Reshaping a minibinder against a Modestobacter rubredoxin

The target was rubredoxin from Modestobacter sp. Leaf380, possibly a single domain of the full protein: MALVEIDDLRKAVIELLRFVESAVVVRGTDAASFWGSSLVALAAGLLDEAATASQQAVARKQAAARIRLDLLLGPLDKAGRAVVLASLSGRKTVMAEHEEAAACPVCEQQGWLLCGVDRGPVQWDDGGNPYVEPLAWPYEFVCPVCGLELEGDELQAAGFPEEVELDLDLDPIEAFEYEPDEDWIRGR

The starting binder was a 65-residue miniprotein with three helices: MSLFKKILKKFKKFIKKLSGSGSSEIVKLLQTGPEKLENMDDIDDSPLSRYRKRFERLMKALEKF

The predicted pose of the binder on its target:
């Protein structure tokens, strides 16, 4: 329990620090004012360490995926490689609330960003019609060709977007608007 | 319940489970952050999407507890 919780503790601390970074910007203040002189250096250091660790993890995962790709394609001629890539590119082996097509940074074939969905607040146009502008927030990337799998902070470190605009015709008013999305209430 | 009060409630539960597990300075971050967030009034300020996305990531990190 305690040893497993060290990594979970680190994740929770890092995510708190990142939430605070967004909150202070929204409120027009800064991290030093929020944390005070006694904690701001620790907070900044932990964020820098997390960013570095994420970049190193991405580099290792990309190198491993490169090796897998070379083993898959190495024995094939040009025509065989094209057939294998066409067969695997974009193949869905995962499911999420939303899956967004994205180019794999290793093999450039179509992989998938697995996303949670936030419907956002109901808004009103000039004609009095309700609408929402839903957003997806990626939490994982998988590539069906080279096997690259990135999660959490690794997504931003690899250059994936923090949010994806959804082109969905969602009902702006639903009975369950008092319920948070599934990830928030999962621990009930 | 406001977004920040939900964060504070989750962290109070989380901190109880961590008794003796982390450094005292890490515990101070976990205590100070949620308390100061709760004192930020009015969570309905725009721009909401980035704010809510960071909230969802934070809650996911806490779901194991």
């Amino acid at each position: 329990m305690a040893l497993v919780e060290i990594d979970d503790l680190r994740k929770a601390v890092i995510e708190l620090l990142r939430f605070v970074e967004s909150a202070v910007v929204v409120r027009g203040t800064d991290a030093a004012s929020f944390w005070g002189s006694s904690l701001v250096a620790l907070a900044a250091g932990l964020l820098d360490e997390a960013a570095t660790a994420s970049q190193q993890a991405v580099a290792r995962k990309q190198a491993a995926a490169r090796i897998r790709l070379d083993l898959l394609l190495g024995p094939l001629d040009k025509a065989g490689r094209a057939v294998v890539l066409a067969s695997l590119s974009g193949r869905k082996t995962v499911m999420a609330e939303h899956e967004e097509a994205a180019a794999c940074p290793v093999c450039e074939q179509q992989g998938w960003l697995l996303c949670g969905v936030d419907r956002g607040p109901v808004q009103w146009d000039d004609g009095g019609n309700p609408y929402v502008e839903p957003l997806a927030w990626p939490y994982e990337f998988v590539c069906p060709v080279c096997g690259l799998e990135l999660e959490g902070d690794e997504l931003q470190a690899a250059g994936f977007p923090e949010e994806v605009e959804l082109d969905l015709d969602l009902d702006p008013i639903e009975a369950f608007e008092y319920e948070p999305d599934e990830d928030w209430i999962r621990g009930r | 319940m406001s977004l920040f009060k939900k964060i504070l409630k989750k962290f109070k539960k989380f901190i109880k489970k961590l008794s003796g597990s982390g450094s005292s300075e890490i515990v101070k971050l976990l205590q100070t952050g949620p308390e100061k967030l709760e004192n930020m009034d009015d969570i309905d300020d725009s721009p909401l999407s980035r704010y809510r996305k960071r909230f969802e990531r934070l809650m996911k990190a806490l779901e194991k507890f």

In the starting model, the binder lay across a largely helical face of the target. The site included nonpolar target residues such as V13, L16, F19, F34 and W35, with the charged R18, R27 and E162 alongside. None of these binders was made or tested, and every structure and binding effect here is a prediction. Each trial was compared with the parent sequence, meaning the best design up to that point.

Trial 1. S46H changed a serine in the binder's third helix that only grazed the target's V26. With this change, predicted binding came out much stronger than for the parent sequence, and it was kept. The histidine rested against V26 and the binder shifted, bringing its I43 onto the target's F19 and its R50 into a salt bridge with the target's E163. The larger ring probably reached surface that serine could not, though the new pose may have mattered as much.

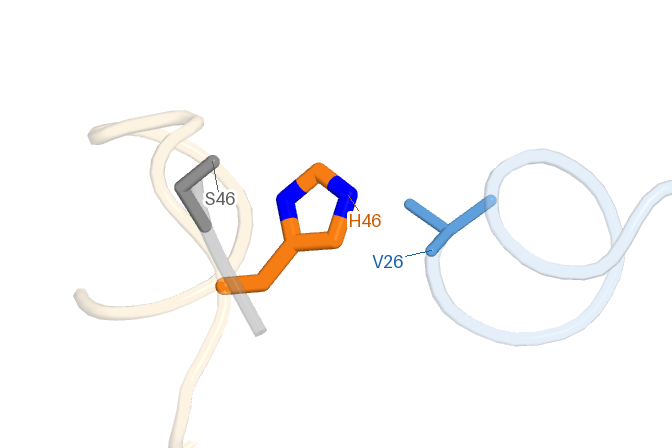
S46H near the target's V26, with the old binder laid onto the new pose, the old side chain gray, the new one orange and target residues blue. In every panel, a dashed line is a polar contact in that particular model; only those that persist from model to model count as bonds in the text.

Trial 2. D42P, S49N and Y51R came together. The binder's loop residue D42 had brushed the target's R27, while in the third helix S49 lay against the target's W137 and Y51 against its F19, S22, A23 and V26. Applied to this binder, the trio yielded a far looser predicted complex and was dropped. In a shifted pose, P42 made a backbone hydrogen bond to the target's R27, and N49 a hydrogen bond to its D118. R51 paired with the target's E15 but sat near its like-charged R18. The loss could not be assigned to any one change.

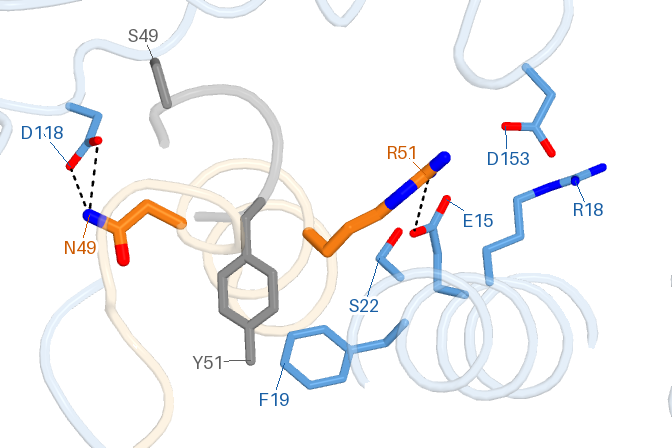
Y51R and S49N near the target's E15, R18, F19, S22, D118 and D153, with the old binder laid onto the new pose.

Trial 3. L37Y replaced a leucine in the binder's second helix that nestled against the target's F19 and F34. Under this change, predicted binding was far worse, and the parent sequence stayed. The variant could not be placed reliably on the target, so there were no new contacts to read. A tyrosine, with its rigid ring and polar tip, may simply not have fitted where leucine did.

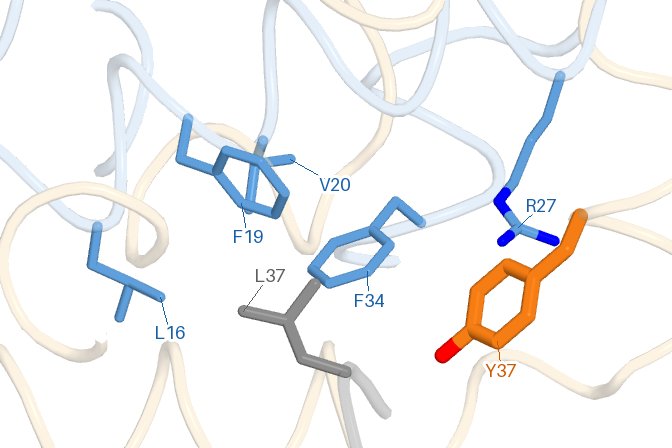
L37Y laid onto the earlier design's pose, near the target's L16, F19, V20, R27 and F34.

Trial 4. D41G, D45S and P47V altered the binder's second loop and the start of its third helix. The backbone of D41 had hydrogen-bonded to the target's R27, while D45 and P47 had no lasting contact. With these changes, computed binding came out much weaker, and none was kept. V47 reached the target's V26, but G41 only skimmed R27 and S45 stayed clear of the target. Glycine may have loosened the loop, although the three effects could not be separated.

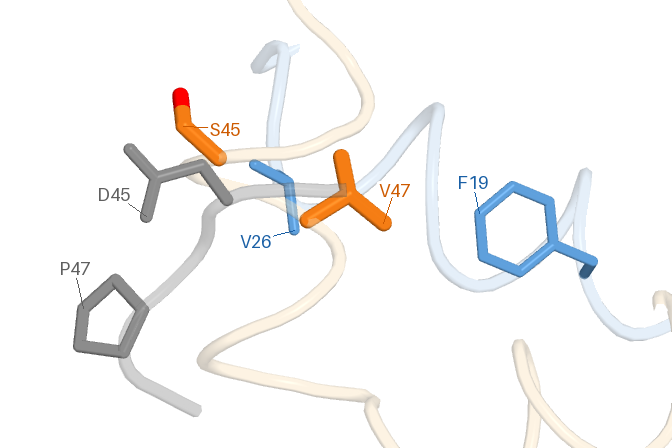
P47V and D45S near the target's F19 and V26, with the old binder laid onto the new pose.

Trial 5. D42P was tried alone, at the binder loop position that brushed the target's R27. It yielded a much looser binder in the prediction and was discarded. Proline touched R27 just as lightly, so the local contacts did not explain the result. The pose moved, however, and the binder's L29 left the target's L17 and A43. Proline restricts the backbone and may have bent the loop unfavorably.

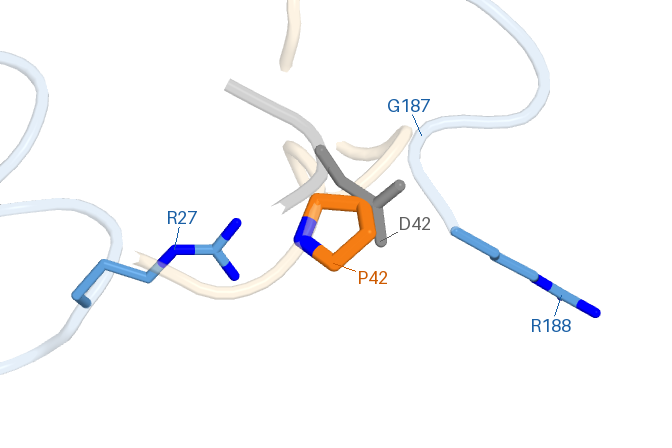
D42P with the target's R27, G187 and R188.

Trial 6. L30V shortened a side chain in the binder's second helix that lay against the target's V13. Under this change, modelled binding was worse, and leucine stayed. Valine made only glancing contact with the target's V13 and L16. It is just as nonpolar in character, but it is one carbon smaller and branches close to the backbone, so it probably lacked the reach.

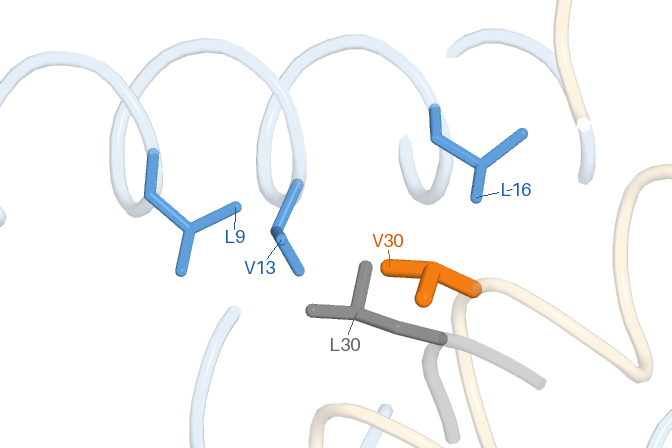
L30V with the target's L9, V13 and L16.

Trial 7. L37E revisited the binder leucine that sat against the target's F19 and F34. With glutamate there, predicted binding came out far weaker than for the parent sequence, and the change was rejected. Again no trustworthy pose emerged. Burying a charge against aromatic rings is costly, and together with the tyrosine result this suggested that the spot suited a nonpolar side chain of about leucine's size.

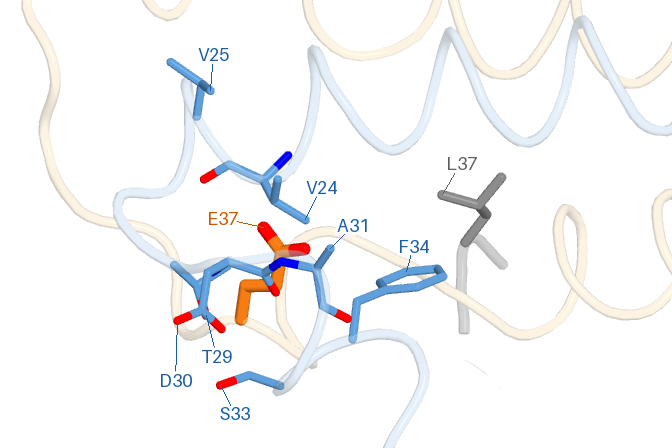
L37E laid onto the earlier design's pose, near target residues including V24, V25, S33 and F34.

Trial 8. L58R changed a leucine in the binder's third helix that contacted the target's E15, L16 and F19. Applied to this binder, it yielded a tighter predicted complex and joined S46H in the parent sequence. The binder shifted, and R58 ran along the target's K11, A12 and E15 and formed a salt bridge with its E151. Arginine's long stem can preserve some packing while its tip finds an acid, which here apparently outweighed the nearby positive charge of K11.

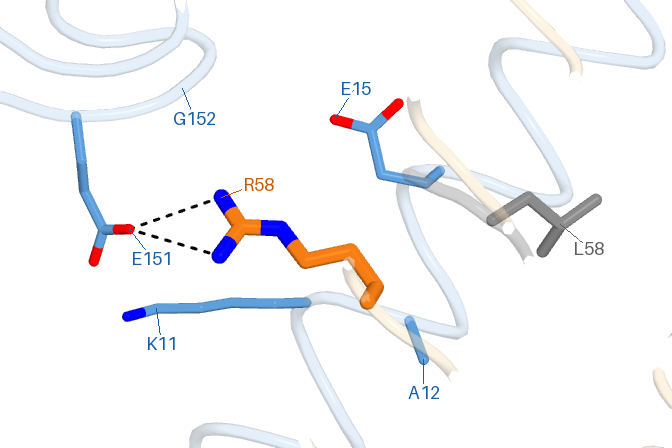
L58R near the target's K11, A12, E15, E151 and G152, with the old binder laid onto the new pose.

Trial 9. D42P was tried on the updated parent sequence, in which the binder's D42 formed a salt bridge with the target's R27. Under this change, predicted binding was worse, and it was set aside. Proline lost the charge pairing and hardly met R27, although the neighboring binder residue D41 regained its backbone hydrogen bond there. Since proline had also hurt when there was no salt bridge to lose, backbone restriction was probably part of the cost.

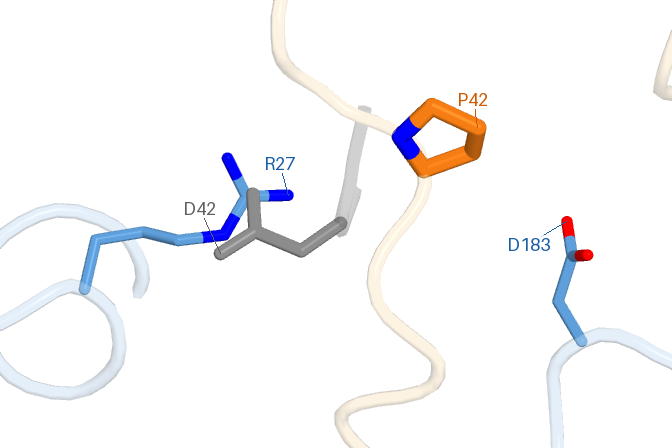
D42P with the target's R27 and D183.

Trial 10. R54V replaced an arginine in the binder's third helix that leaned on the target's W137 and formed salt bridges with its E15 and D153. With valine, computed binding came out much weaker, so arginine remained. V54 made no lasting contact with the target, and the pose shifted. The binder's R58 picked up a salt bridge to the target's E15, apparently too little to replace a side chain that had supplied both reach and charge.

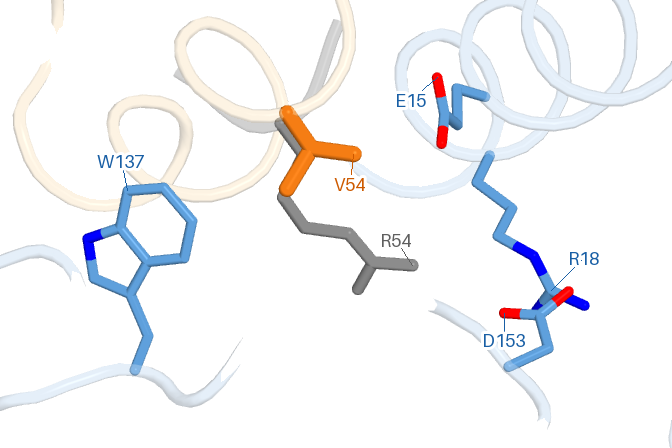
R54V with the target's E15, R18, W137 and D153.

Trial 11. K36S changed a lysine in the binder's second helix that lay against the target's F34 and hydrogen-bonded to its backbone. The change yielded a far looser binder in the model and was not carried forward. Serine still touched F34, but the hydrogen bond was gone. It was probably too short to reach the backbone, and it offered less surface than lysine's long stem.

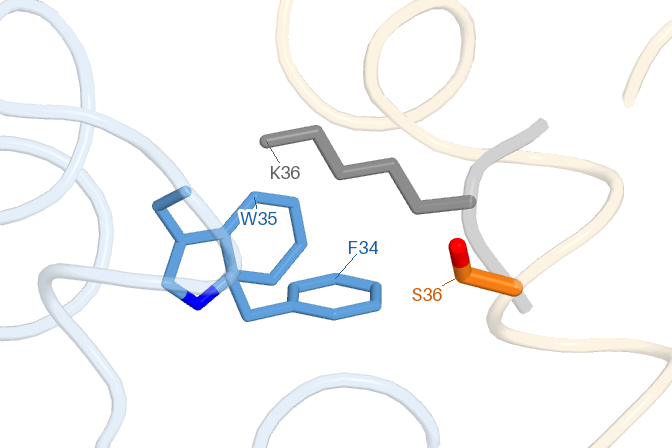
K36S with the target's F34 and W35.

Trial 12. Y51R, E63L and F65Q changed the binder's third helix and tail. Y51 had rested on the target's F19 and S22, E63 had no consistent contact, and F65 grazed the target's A2, L3, V4 and D8. Under these changes, predicted binding was better, and all three entered the parent sequence. R51 formed a salt bridge with the target's E15 and lay against its F19 and R18, despite the like charge of R18. L63 settled on the target's W184, and Q65 hydrogen-bonded to its D8. Each contact made chemical sense, but none could be credited alone, and Y51R had also been in the set dropped in trial 2.

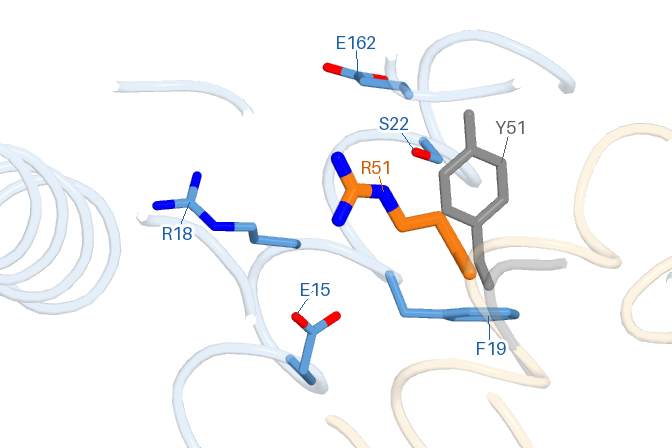
Y51R with the target's E15, R18, F19, S22 and E162.

Trial 13. S21Y, D45S and P47V came as a group. The binder's loop residues S21 and D45 had no stable contact with the target, and P47 just brushed the target's V26. With these changes, modelled binding came out weaker, and they were dropped. Y21 and S45 remained out of contact, while V47 again met V26. The pose shifted, pulling the binder's L3 and I7 off the target's E182 and W184. That may have outweighed the new packing, but no single change could be blamed.

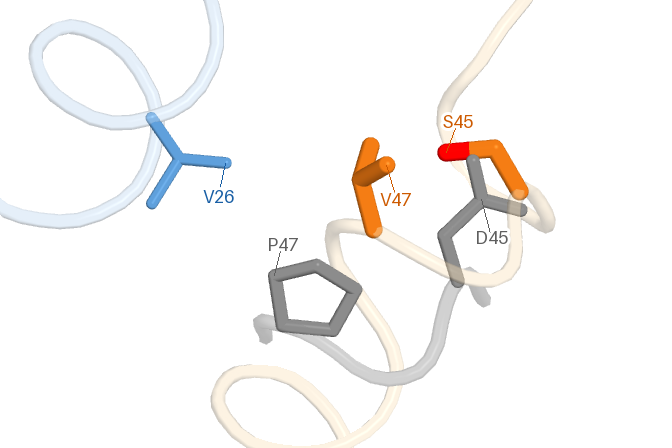
P47V and D45S near the target's V26.

Trial 14. F11N replaced a phenylalanine in the binder's first helix that pressed on the target's L16. Applied to this binder, it yielded a much looser predicted complex and was rejected. Asparagine held no contact with the target, and the binder's I7 also left the target's W184. A small polar amide was probably a poor substitute for a broad ring covering a nonpolar surface.

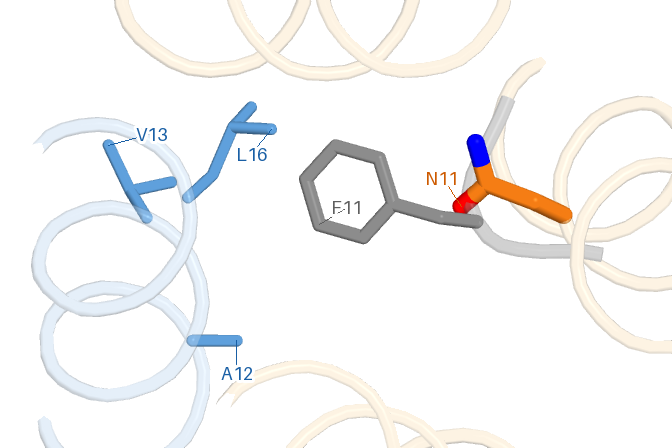
F11N with the target's A12, V13 and L16.

Trial 15. M40Q changed a methionine in the binder's second loop that lay across the target's A23 and R27. Under this change, predicted binding was far worse, and methionine stayed. Glutamine hydrogen-bonded to R27, but the packing on A23 disappeared and the pose moved. The two side chains are similar in length, so the position seemed to need nonpolar contact more than an extra hydrogen bond.

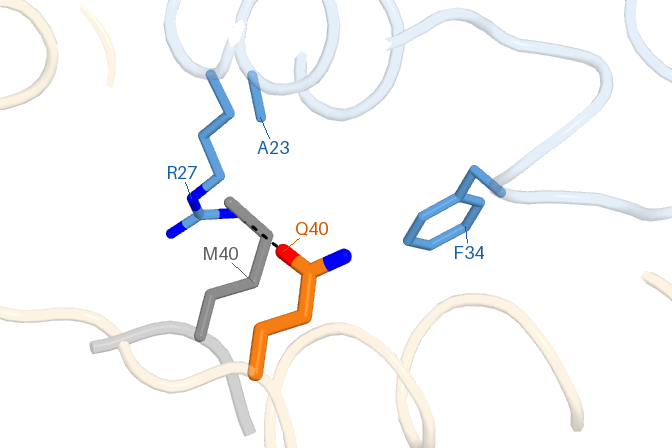
M40Q with the target's A23, R27 and F34.

The best design overall came from trial 12 and carried S46H, Y51R, L58R, E63L and F65Q. Its interface was modelled with confidence, and it was predicted to bind far better than the starting design: MSLFKKILKKFKKFIKKLSGSGSSEIVKLLQTGPEKLENMDDIDDHPLSRRRKRFERRMKALLKQ

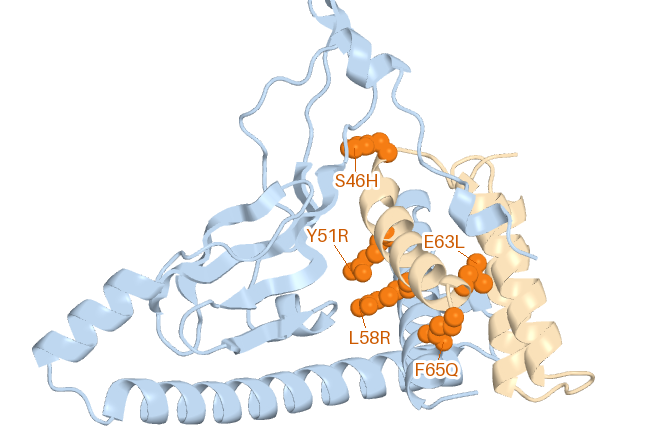
The whole final complex, with the target pale blue, the binder pale orange and the side chains that differ from the start shown as orange spheres.

The predictions favored a binder that covered the target's nonpolar helical face with well-fitted side chains. That meant a large hydrophobic residue at binder position 11 for the target's L16, leucine at 30 for its V13, leucine at 37 for its F19 and F34, and methionine at 40 for its A23 and R27. The binder's L29 also spanned the target's L17, W35, L39, L42 and A43, though it was never varied.

Around that core, the predictions favored long, charged side chains: the binder's K36 reaching the backbone of the target's F34, and its R54 and R58 meeting the acidic patch of the target's E15, E151 and D153. Histidine was preferred to serine at binder position 46, although it ended up against the target's P121 rather than V26. The binder's R51, L63 and Q65 were supported only as a set. The changes to avoid, by these predictions, were proline at binder position 42, tyrosine or glutamate at 37, polar amides at 11 and 40, and shorter side chains at 30, 36 and 54.